Fitting a minibinder to a GntR-type domain from Arthrobacter

A histidine, able both to hydrogen bond and to offer a flat ring for packing, sits on a helix at the heart of this site, with leucines nearby and lysine and arginine around the edges. The target is an HTH gntR-type domain-containing protein from Arthrobacter, and the binder is a 70-residue helical minibinder. All structures and binding changes here are a model's predictions, not laboratory observations.

Target sequence: MLIRLTPDNASPLHEQIAGAIRQGILEGSLVDGERLPAAKALGESLGVSLHTVLHAYQDLRGQGLIELRRGRGAVVTAPETASREHATRILDEAARQLAGLGLSTETTLALFRQRLDRGKAS

Starting binder: SLSPEEREALRRREAQARIYSFIDQLDEASRRYSGEALRRRLRQLLEEFAARYPELADEAWVIYELAGGQ

Predicted structure:
Amino acid sequence: MLIRLTPDNASPLHEQIAGAIRQGILEGSLVDGERLPAAKALGESLGVSLHTVLHAYQDLRGQGLIELRRGRGAVVTAPETASREHATRILDEAARQLAGLGLSTETTLALFRQRLDRGKAS
Amino acid sequence: SLSPEEREALRRREAQARIYSFIDQLDEASRRYSGEALRRRLRQLLEEFAARYPELADEAWVIYELAGGQ
Repeated sequence: MLIRLTPDNASPLHEQIAGAIRQGILEGSLVDGERLPAAKALGESLGVSLHTVLHAYQDLRGQGLIELRRGRGAVVTAPETASREHATRILDEAARQLAGLGLSTETTLALFRQRLDRGKAS
Repeated sequence: SLSPEEREALRRREAQARIYSFIDQLDEASRRYSGEALRRRLRQLLEEFAARYPELADEAWVIYELAGGQ
């Protein structure tokens, strides 16, 4: 697992770590069931505090992208590759159609959130 | 008075604050101790936290393991 940090960037280091891991999960380079390193070991490898890594892991857990399992540590929870690829195709087609309507990106995102929230309530 | 949804959000926020405070304690121990002394201190912090907040014990256990506890 390769994580590149940009110290002095506007983004906090824990967000950079969580973002890199999230991207790896979404791209499939970190697979479902894969164990992330112990937070102490990763912190030493990256030159960041234990707190920074634990914060990133807790954020990922809150997002449903990892589980915390006794004796296993932080374990990746990823949607199946075929399902992720299918969702991307759906979103690409929707984006093409919505672009033809002249809606602002901001309006489009607001409408999409509304639709997702409605589906979640059923 | 709070709705059920608002009460649950408050409980989650409180639990999160306790977990981040626990993380701070583990971090402090890692700066102060090494080797076996660190292992004993991490375990002590876990046991104290789990006794105080039993509903968070499973989460705290995994965080302790990630911090180098075993």

The binder's first helix lies against the target's His51, Leu54, His55 and Gln58. Its third helix reaches the target's Ala39, Lys40 and the stretch from Leu68 to Ala74. Each trial edits the best binder so far, called the template, and is compared with it.

Trial 1. Per the model, the combination of V62L, E65S, L66R and A67I probably lowers affinity sharply. The variant cannot be placed reliably on the target, so its contacts are unknown. All four edits fall in the third helix, where the binder's Leu66 lies against the target's Leu54, Tyr57, Gly73 and Ala74. A charged arginine may suit that largely nonpolar spot poorly, but no edit can be singled out.

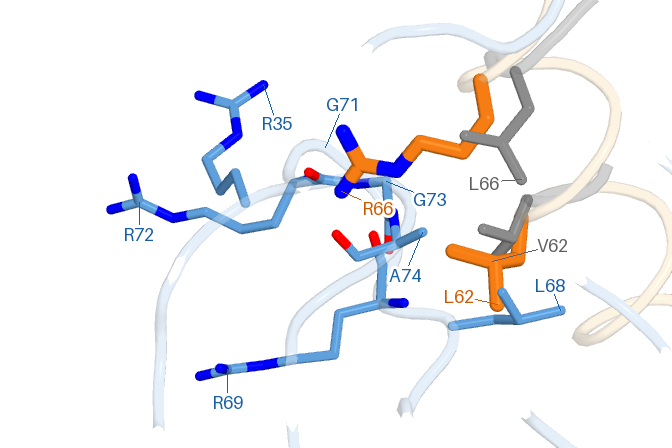
L66R and V62L, laid onto the earlier design's pose near the target's Leu68, Arg69 and Gly73, with old side chains gray, new ones orange and target residues blue. Here and below, any dashes link polar atoms that lie close in one sampled model; only those that persist from model to model count as bonds in the text.

Trial 2. If the binder undergoes Y20F, D27Y, V62A and E65D, its complex is predicted to form about as readily. Phe20 loses a hydrogen bond to the target's Asp59, and the smaller Ala62 no longer reaches the target's Arg70 or Gly73. Tyr27 still rests on the target's His51, while Asp65 preserves a hydrogen bond to its Gly71 backbone. The template stays.

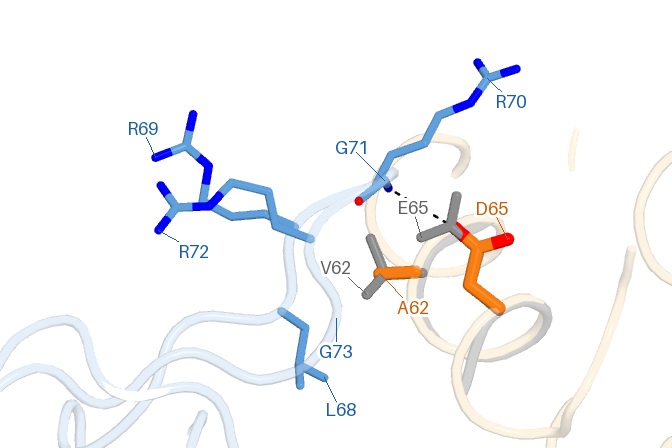
V62A and E65D beside the target's Leu68, Arg69, Arg70 and Gly71.

Trial 3. For I63P, the computed verdict is detrimental. The binder's Ile63 packs against the target's Leu54, whereas the proline variant has no dependable bound structure. Proline lacks the backbone NH that a helix uses for hydrogen bonding, so it may distort the third helix.

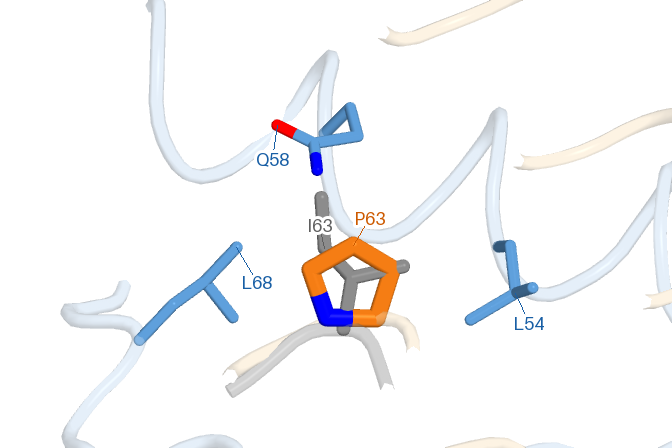
I63P near the target's Leu54, Gln58 and Leu68.

Trial 4. For the Y20D variant, predicted affinity improves. Tyr20, in the first helix, touches the target's His55 and Gln58 and hydrogen bonds to its Asp59; the short aspartate makes no lasting contact. Elsewhere, the binder's Asp27 gains a hydrogen bond to the target's His51 backbone, and Leu66 leaves the target's Ala74. Removing the ring may let the helix settle differently. Y20D joins the template.

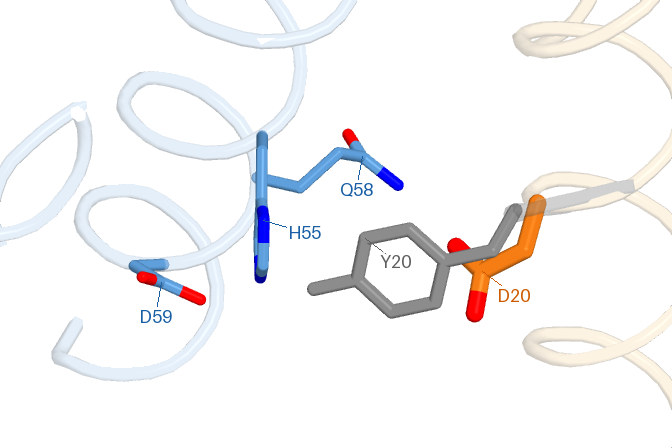
Y20D with the target's His55, Gln58 and Asp59.

Trial 5. Put simply, L46Y should leave the modelled binder sticking much as before. Neither leucine nor tyrosine at this second-helix position keeps in contact with the target, which probably explains the indifference. The edit is not kept.

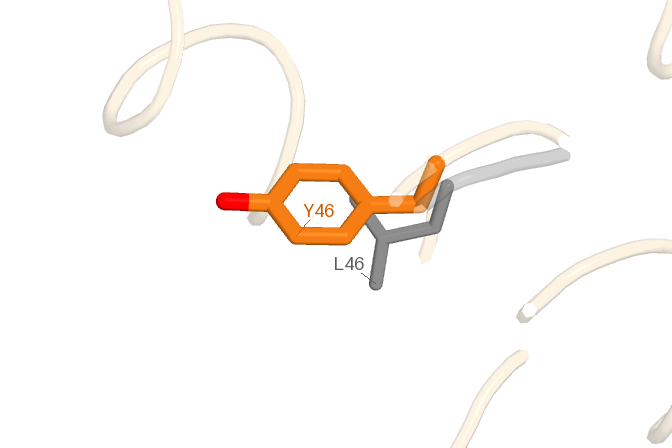
L46Y, with no target residue close enough to be drawn.

Trial 6. Should L66M be made, recognition of the target is expected to deteriorate. Met66 retains the backbone hydrogen bonds to the target's Ala39 and Lys40, still packs on its Leu54, Tyr57 and Gly73, and adds Leu68. Methionine is more flexible than leucine, but the contacts themselves do not explain the decline.

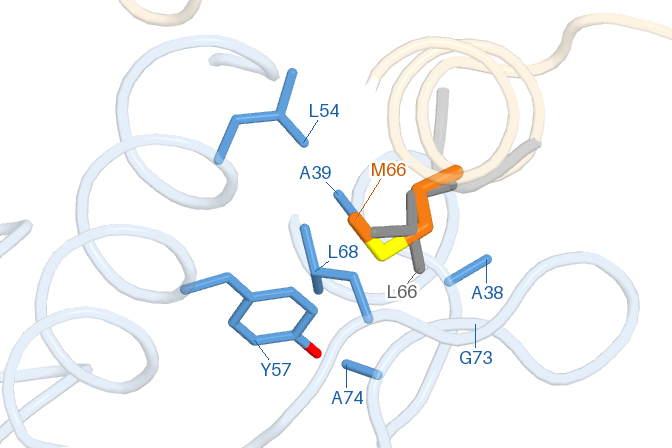
L66M among the target's Ala39, Leu54, Tyr57, Leu68 and Gly73.

Trial 7. Per the model, L26W probably weakens binding. The binder's Leu26 grazes the target's Leu50, and tryptophan loses even that. The binder's Gln16 and Ile19 now meet the target's Gln58, but Asp27 loses its bond to the target's His51 backbone and Leu66 leaves the target's Leu54. The bulky ring seems to shift the binder.

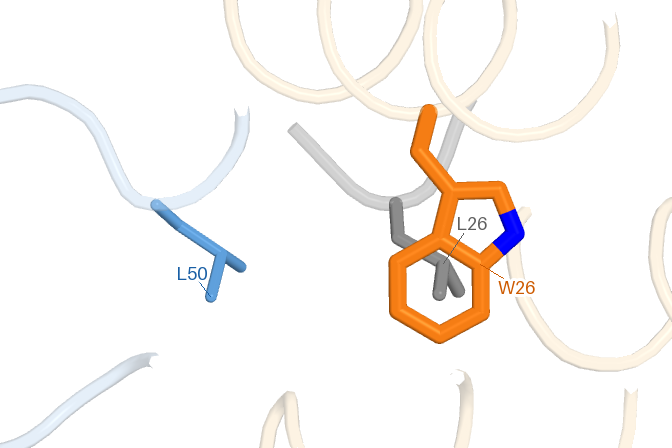
L26W next to the target's Leu50.

Trial 8. With D24T, S30F, E65K and A67S, the modelled complex forms far less readily. Phe30 packs on the target's Lys40 and Leu50, and Ser67 stays against Leu50. However, Thr24 drops the hydrogen bond to the target's His51 and Lys65 drops the one to its Gly71. The binder's Asp27 also loses its His51 backbone bond, and Leu66 slips off the target's Leu54 and Gly73. These losses plausibly add up, though the edits cannot be separated.

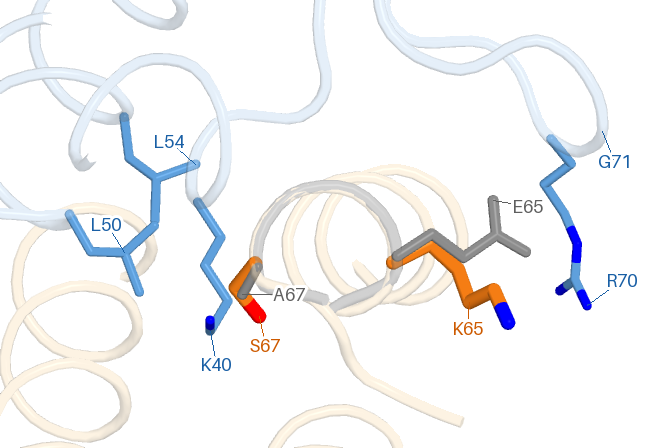
A67S and E65K with the target's Lys40, Leu50, Leu54, Arg70 and Gly71.

Trial 9. The prediction for D27N is unfavorable. Asparagine, like aspartate, hydrogen bonds to the backbone of the target's Leu50 and His51 and packs against His51, so the contacts offer no explanation. A negative charge may strengthen those bonds, although uncharged Tyr27 was tolerated among other edits in trial 2, before the template had them.

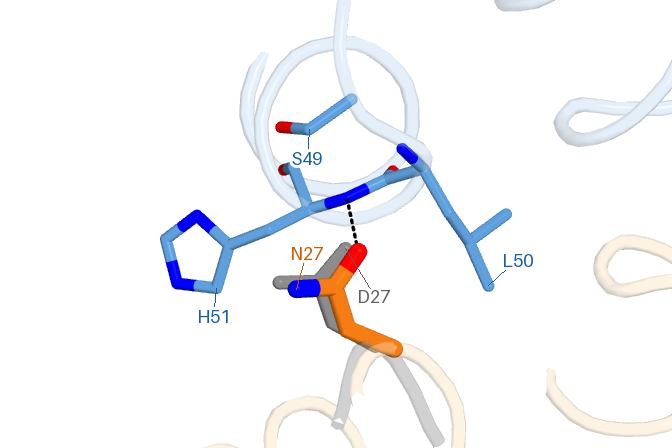
D27N beside the target's Ser49, Leu50 and His51.

Trial 10. For the S30Q variant, computed affinity declines. The binder's Ser30, in the first helix, only brushes the target's Lys40 and Leu50, and glutamine does no more. The longer side chain finds no new partner, but the reason for the loss is unclear.

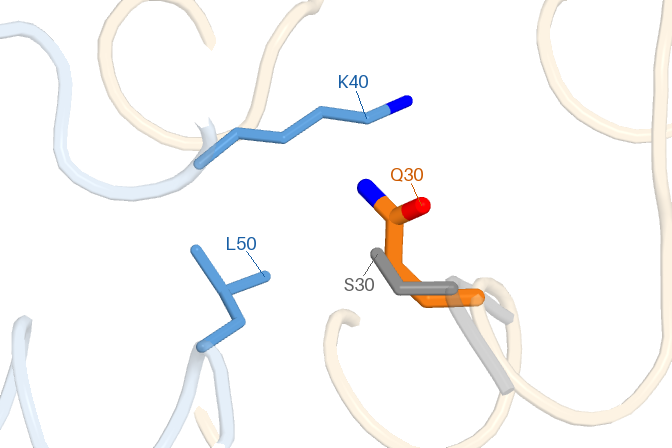
S30Q near the target's Lys40 and Leu50.

Trial 11. In short, W61R is predicted to make the binder stick less tightly. The binder's Trp61 lies against the target's Arg70, and aromatic rings are good partners for arginine. The replacement still touches Arg70 but brings two positive charges together, so repulsion is a likely cause.

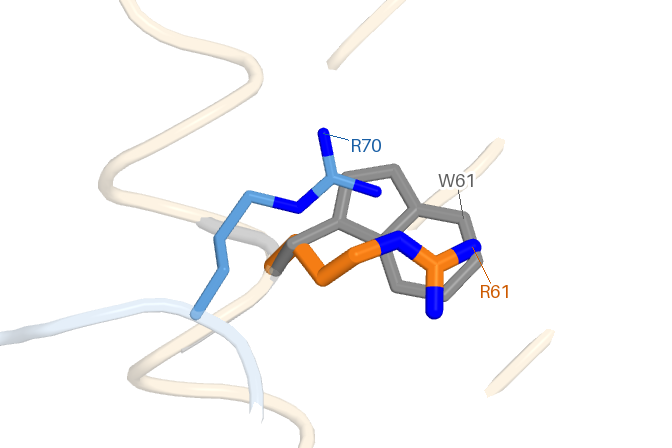
W61R facing the target's Arg70.

Trial 12. Should L38V be made, predicted recognition continues essentially unaltered. The binder's Leu38, in the second helix, has only a glancing contact with the target's Lys40, and the shorter valine loses it. That contact appears to count for little, and the template stands.

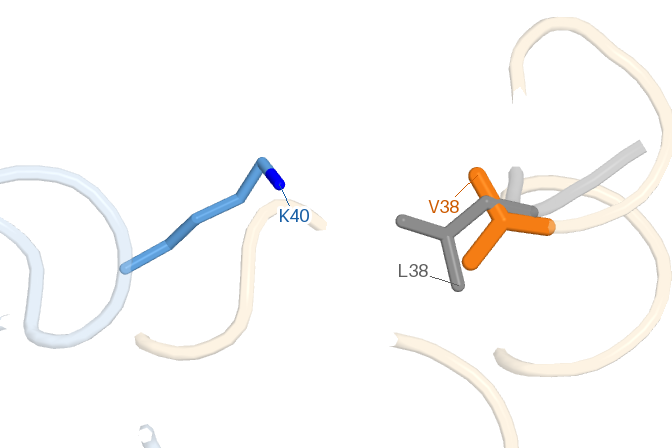
L38V near the target's Lys40.

Trial 13. Per the model, S30D probably boosts affinity. Where serine merely skims the surface, Asp30 forms a salt bridge with the target's Lys40 and packs on its Leu50. Since neutral glutamine fared worse here, the negative charge is the likely advantage. S30D is carried forward alongside Y20D.

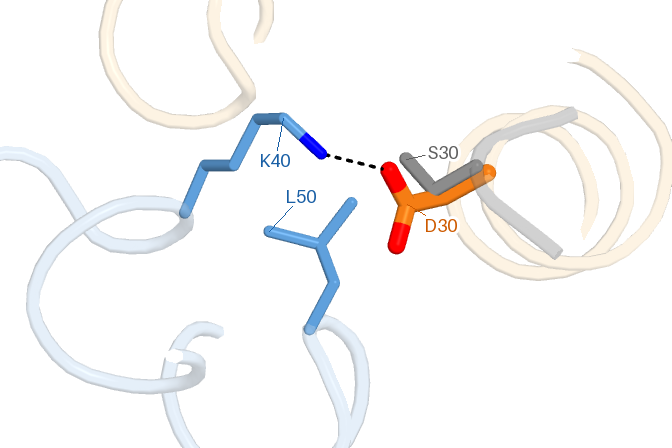
S30D with the target's Lys40 and Leu50.

Trial 14. If the binder undergoes E65A, its complex is expected to form much less readily. Alanine cannot supply the glutamate's hydrogen bond to the target's Gly71 backbone, and the neighboring Leu66 loses the target's Gly73. In this template, Glu65 seems to hold the third helix against that stretch of the target.

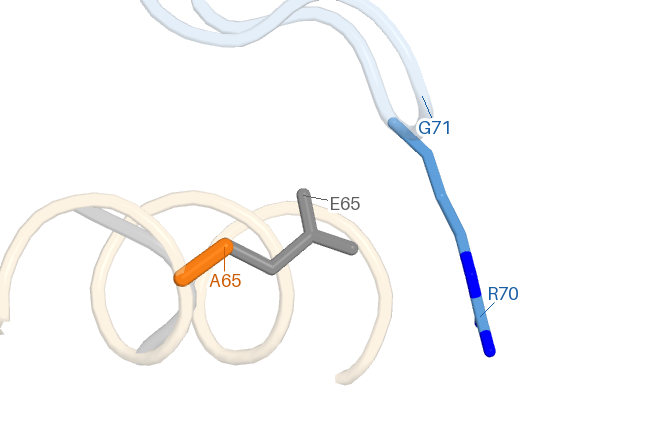
E65A beside the target's Arg70 and Gly71.

Trial 15. I23M comes out as detrimental in the model. Both side chains reach from the first helix to the target's His51, Leu54 and Gln58. The binder's Asp27 gains a bond to the target's Leu50 backbone and Glu65 gains contact with its Arg70, while Val62 loses its Gly73. This small reshuffle does not clearly account for the result.

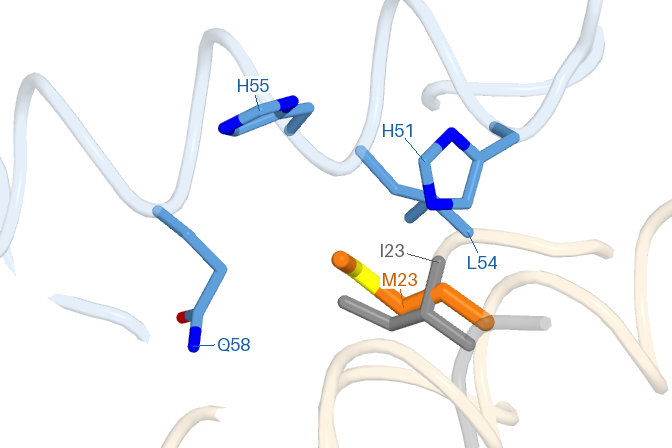
I23M against the target's His51, Leu54, His55 and Gln58.

Trial 16. For the variant combining I23M, L42W, E65A and L66M, predicted affinity improves. Trp42 reaches from the second helix to the target's Lys40 and Leu50, where leucine had no stable contact. Met23 adds the target's His55, and Ala65 trades the Gly71 bond for packing on its Leu68. Met66 keeps only the target's Tyr57 and Ala39 backbone. The binder's Gln16 gains a hydrogen bond to the target's Gln58, while Asp27 loses its His51 backbone bond and Asp58 its salt bridge to the target's Arg70. Three of these edits hurt individually, so the binder may be seated in a new way that suits them. L42W is never tested alone and cannot take the credit. All four enter the template.

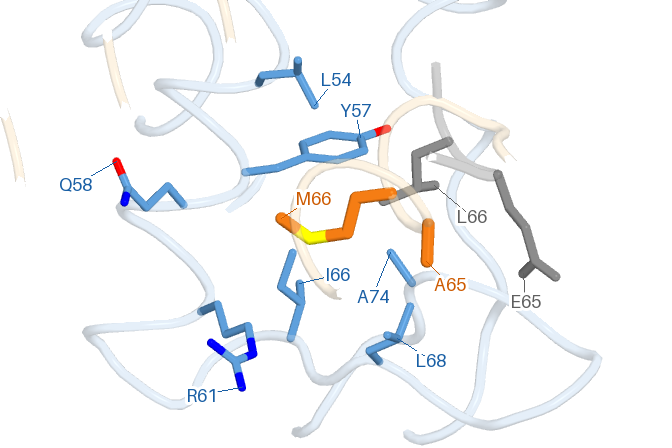
L66M and E65A near the target's Leu54, Tyr57, Arg61 and Leu68.

Trial 17. Put simply, M23T, L26I, D27R and M66I together make the modelled binder stick far less tightly. Ile66 adds contacts with the target's Leu54, Gln58 and Leu68, and Ile26 remains marginal. But Thr23 hardly reaches the target's Leu54, where methionine covered a broad patch, and Arg27 leaves its Leu50. The binder's Gln16 and Asp24 also lose their hydrogen bonds. A loosened first helix is a plausible cause.

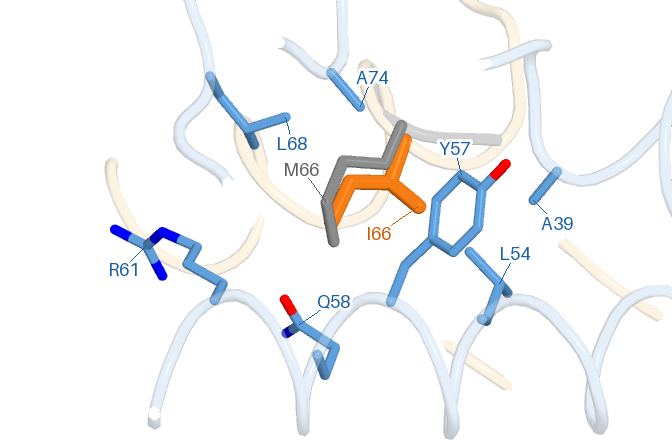
M66I among the target's Ala39, Leu54, Tyr57, Gln58 and Leu68.

Trial 18. Should M23I, D30S, V62T and A65E be made, computed recognition deteriorates. Ile23 gives up the target's His55 and Gln58, and Ser30 forfeits the salt bridge to its Lys40. Thr62 keeps valine's contacts, while Glu65 touches the target's Leu68 and Arg70 without regaining the Gly71 bond. The binder's Gln16 and Trp61 lose their partners too. The result fits the earlier preference for Asp30, without isolating it.

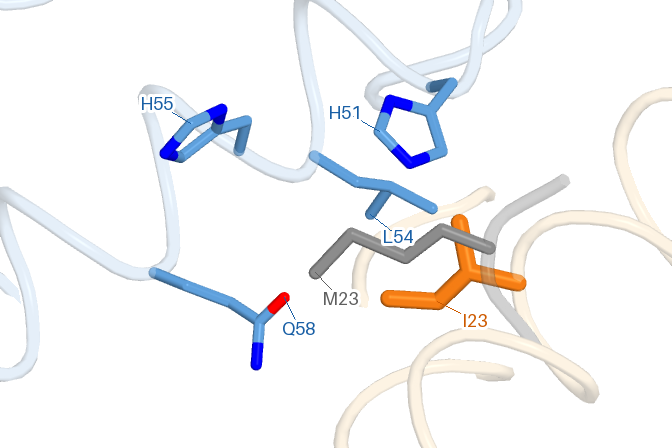
M23I with the target's His51, Leu54, His55 and Gln58.

The best design is therefore the one from trial 16, carrying Y20D, I23M, S30D, L42W, E65A and L66M. It is predicted to bind far better than the starting binder, with a confidently modelled interface.

Final binder: SLSPEEREALRRREAQARIDSFMDQLDEADRRYSGEALRRRWRQLLEEFAARYPELADEAWVIYAMAGGQ

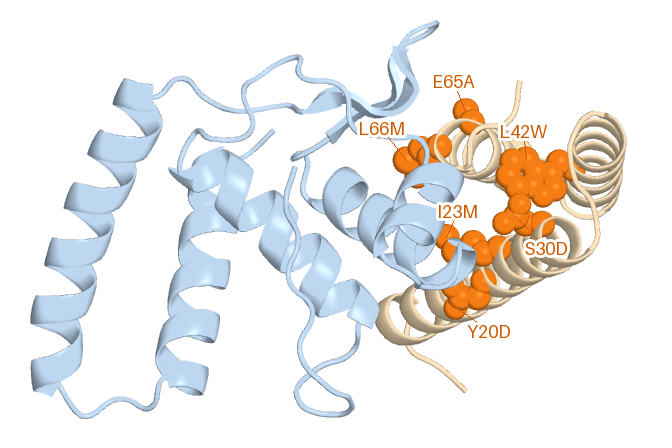
The final complex, with the target pale blue, the binder pale orange and side chains that differ from the start as orange spheres.

So what does this target want? Along the binder's first helix, the predictions favor a sizable hydrophobic side chain at 23 to cover the target's His51 and Leu54, with Asp24 and Gln16 hydrogen bonding to its His51 and Gln58. They prefer aspartate to tyrosine at 20 and to asparagine at 27. They also favor aspartate at 30 to pair with the target's Lys40, even with its Glu44 nearby. The best design adds Trp42 against the target's Lys40 and Leu50.

On the third helix, the favored arrangement puts Trp61, Val62 and Ala65 on the target's Leu68, Ile63 on its Leu54 and Met66 on its Tyr57. The backbone at 66 and 67 bonds to the target's Ala39 and Lys40, and the binder's Glu59 pairs with the target's Arg61. Met23, Ala65 and Met66 are favored only as part of the set with Trp42; introduced singly, each lowers predicted affinity. The predictions argue against proline at 63, tryptophan at 26, glutamine at 30 and arginine at 61, while the substitutions tried at 38 and 46 make little difference.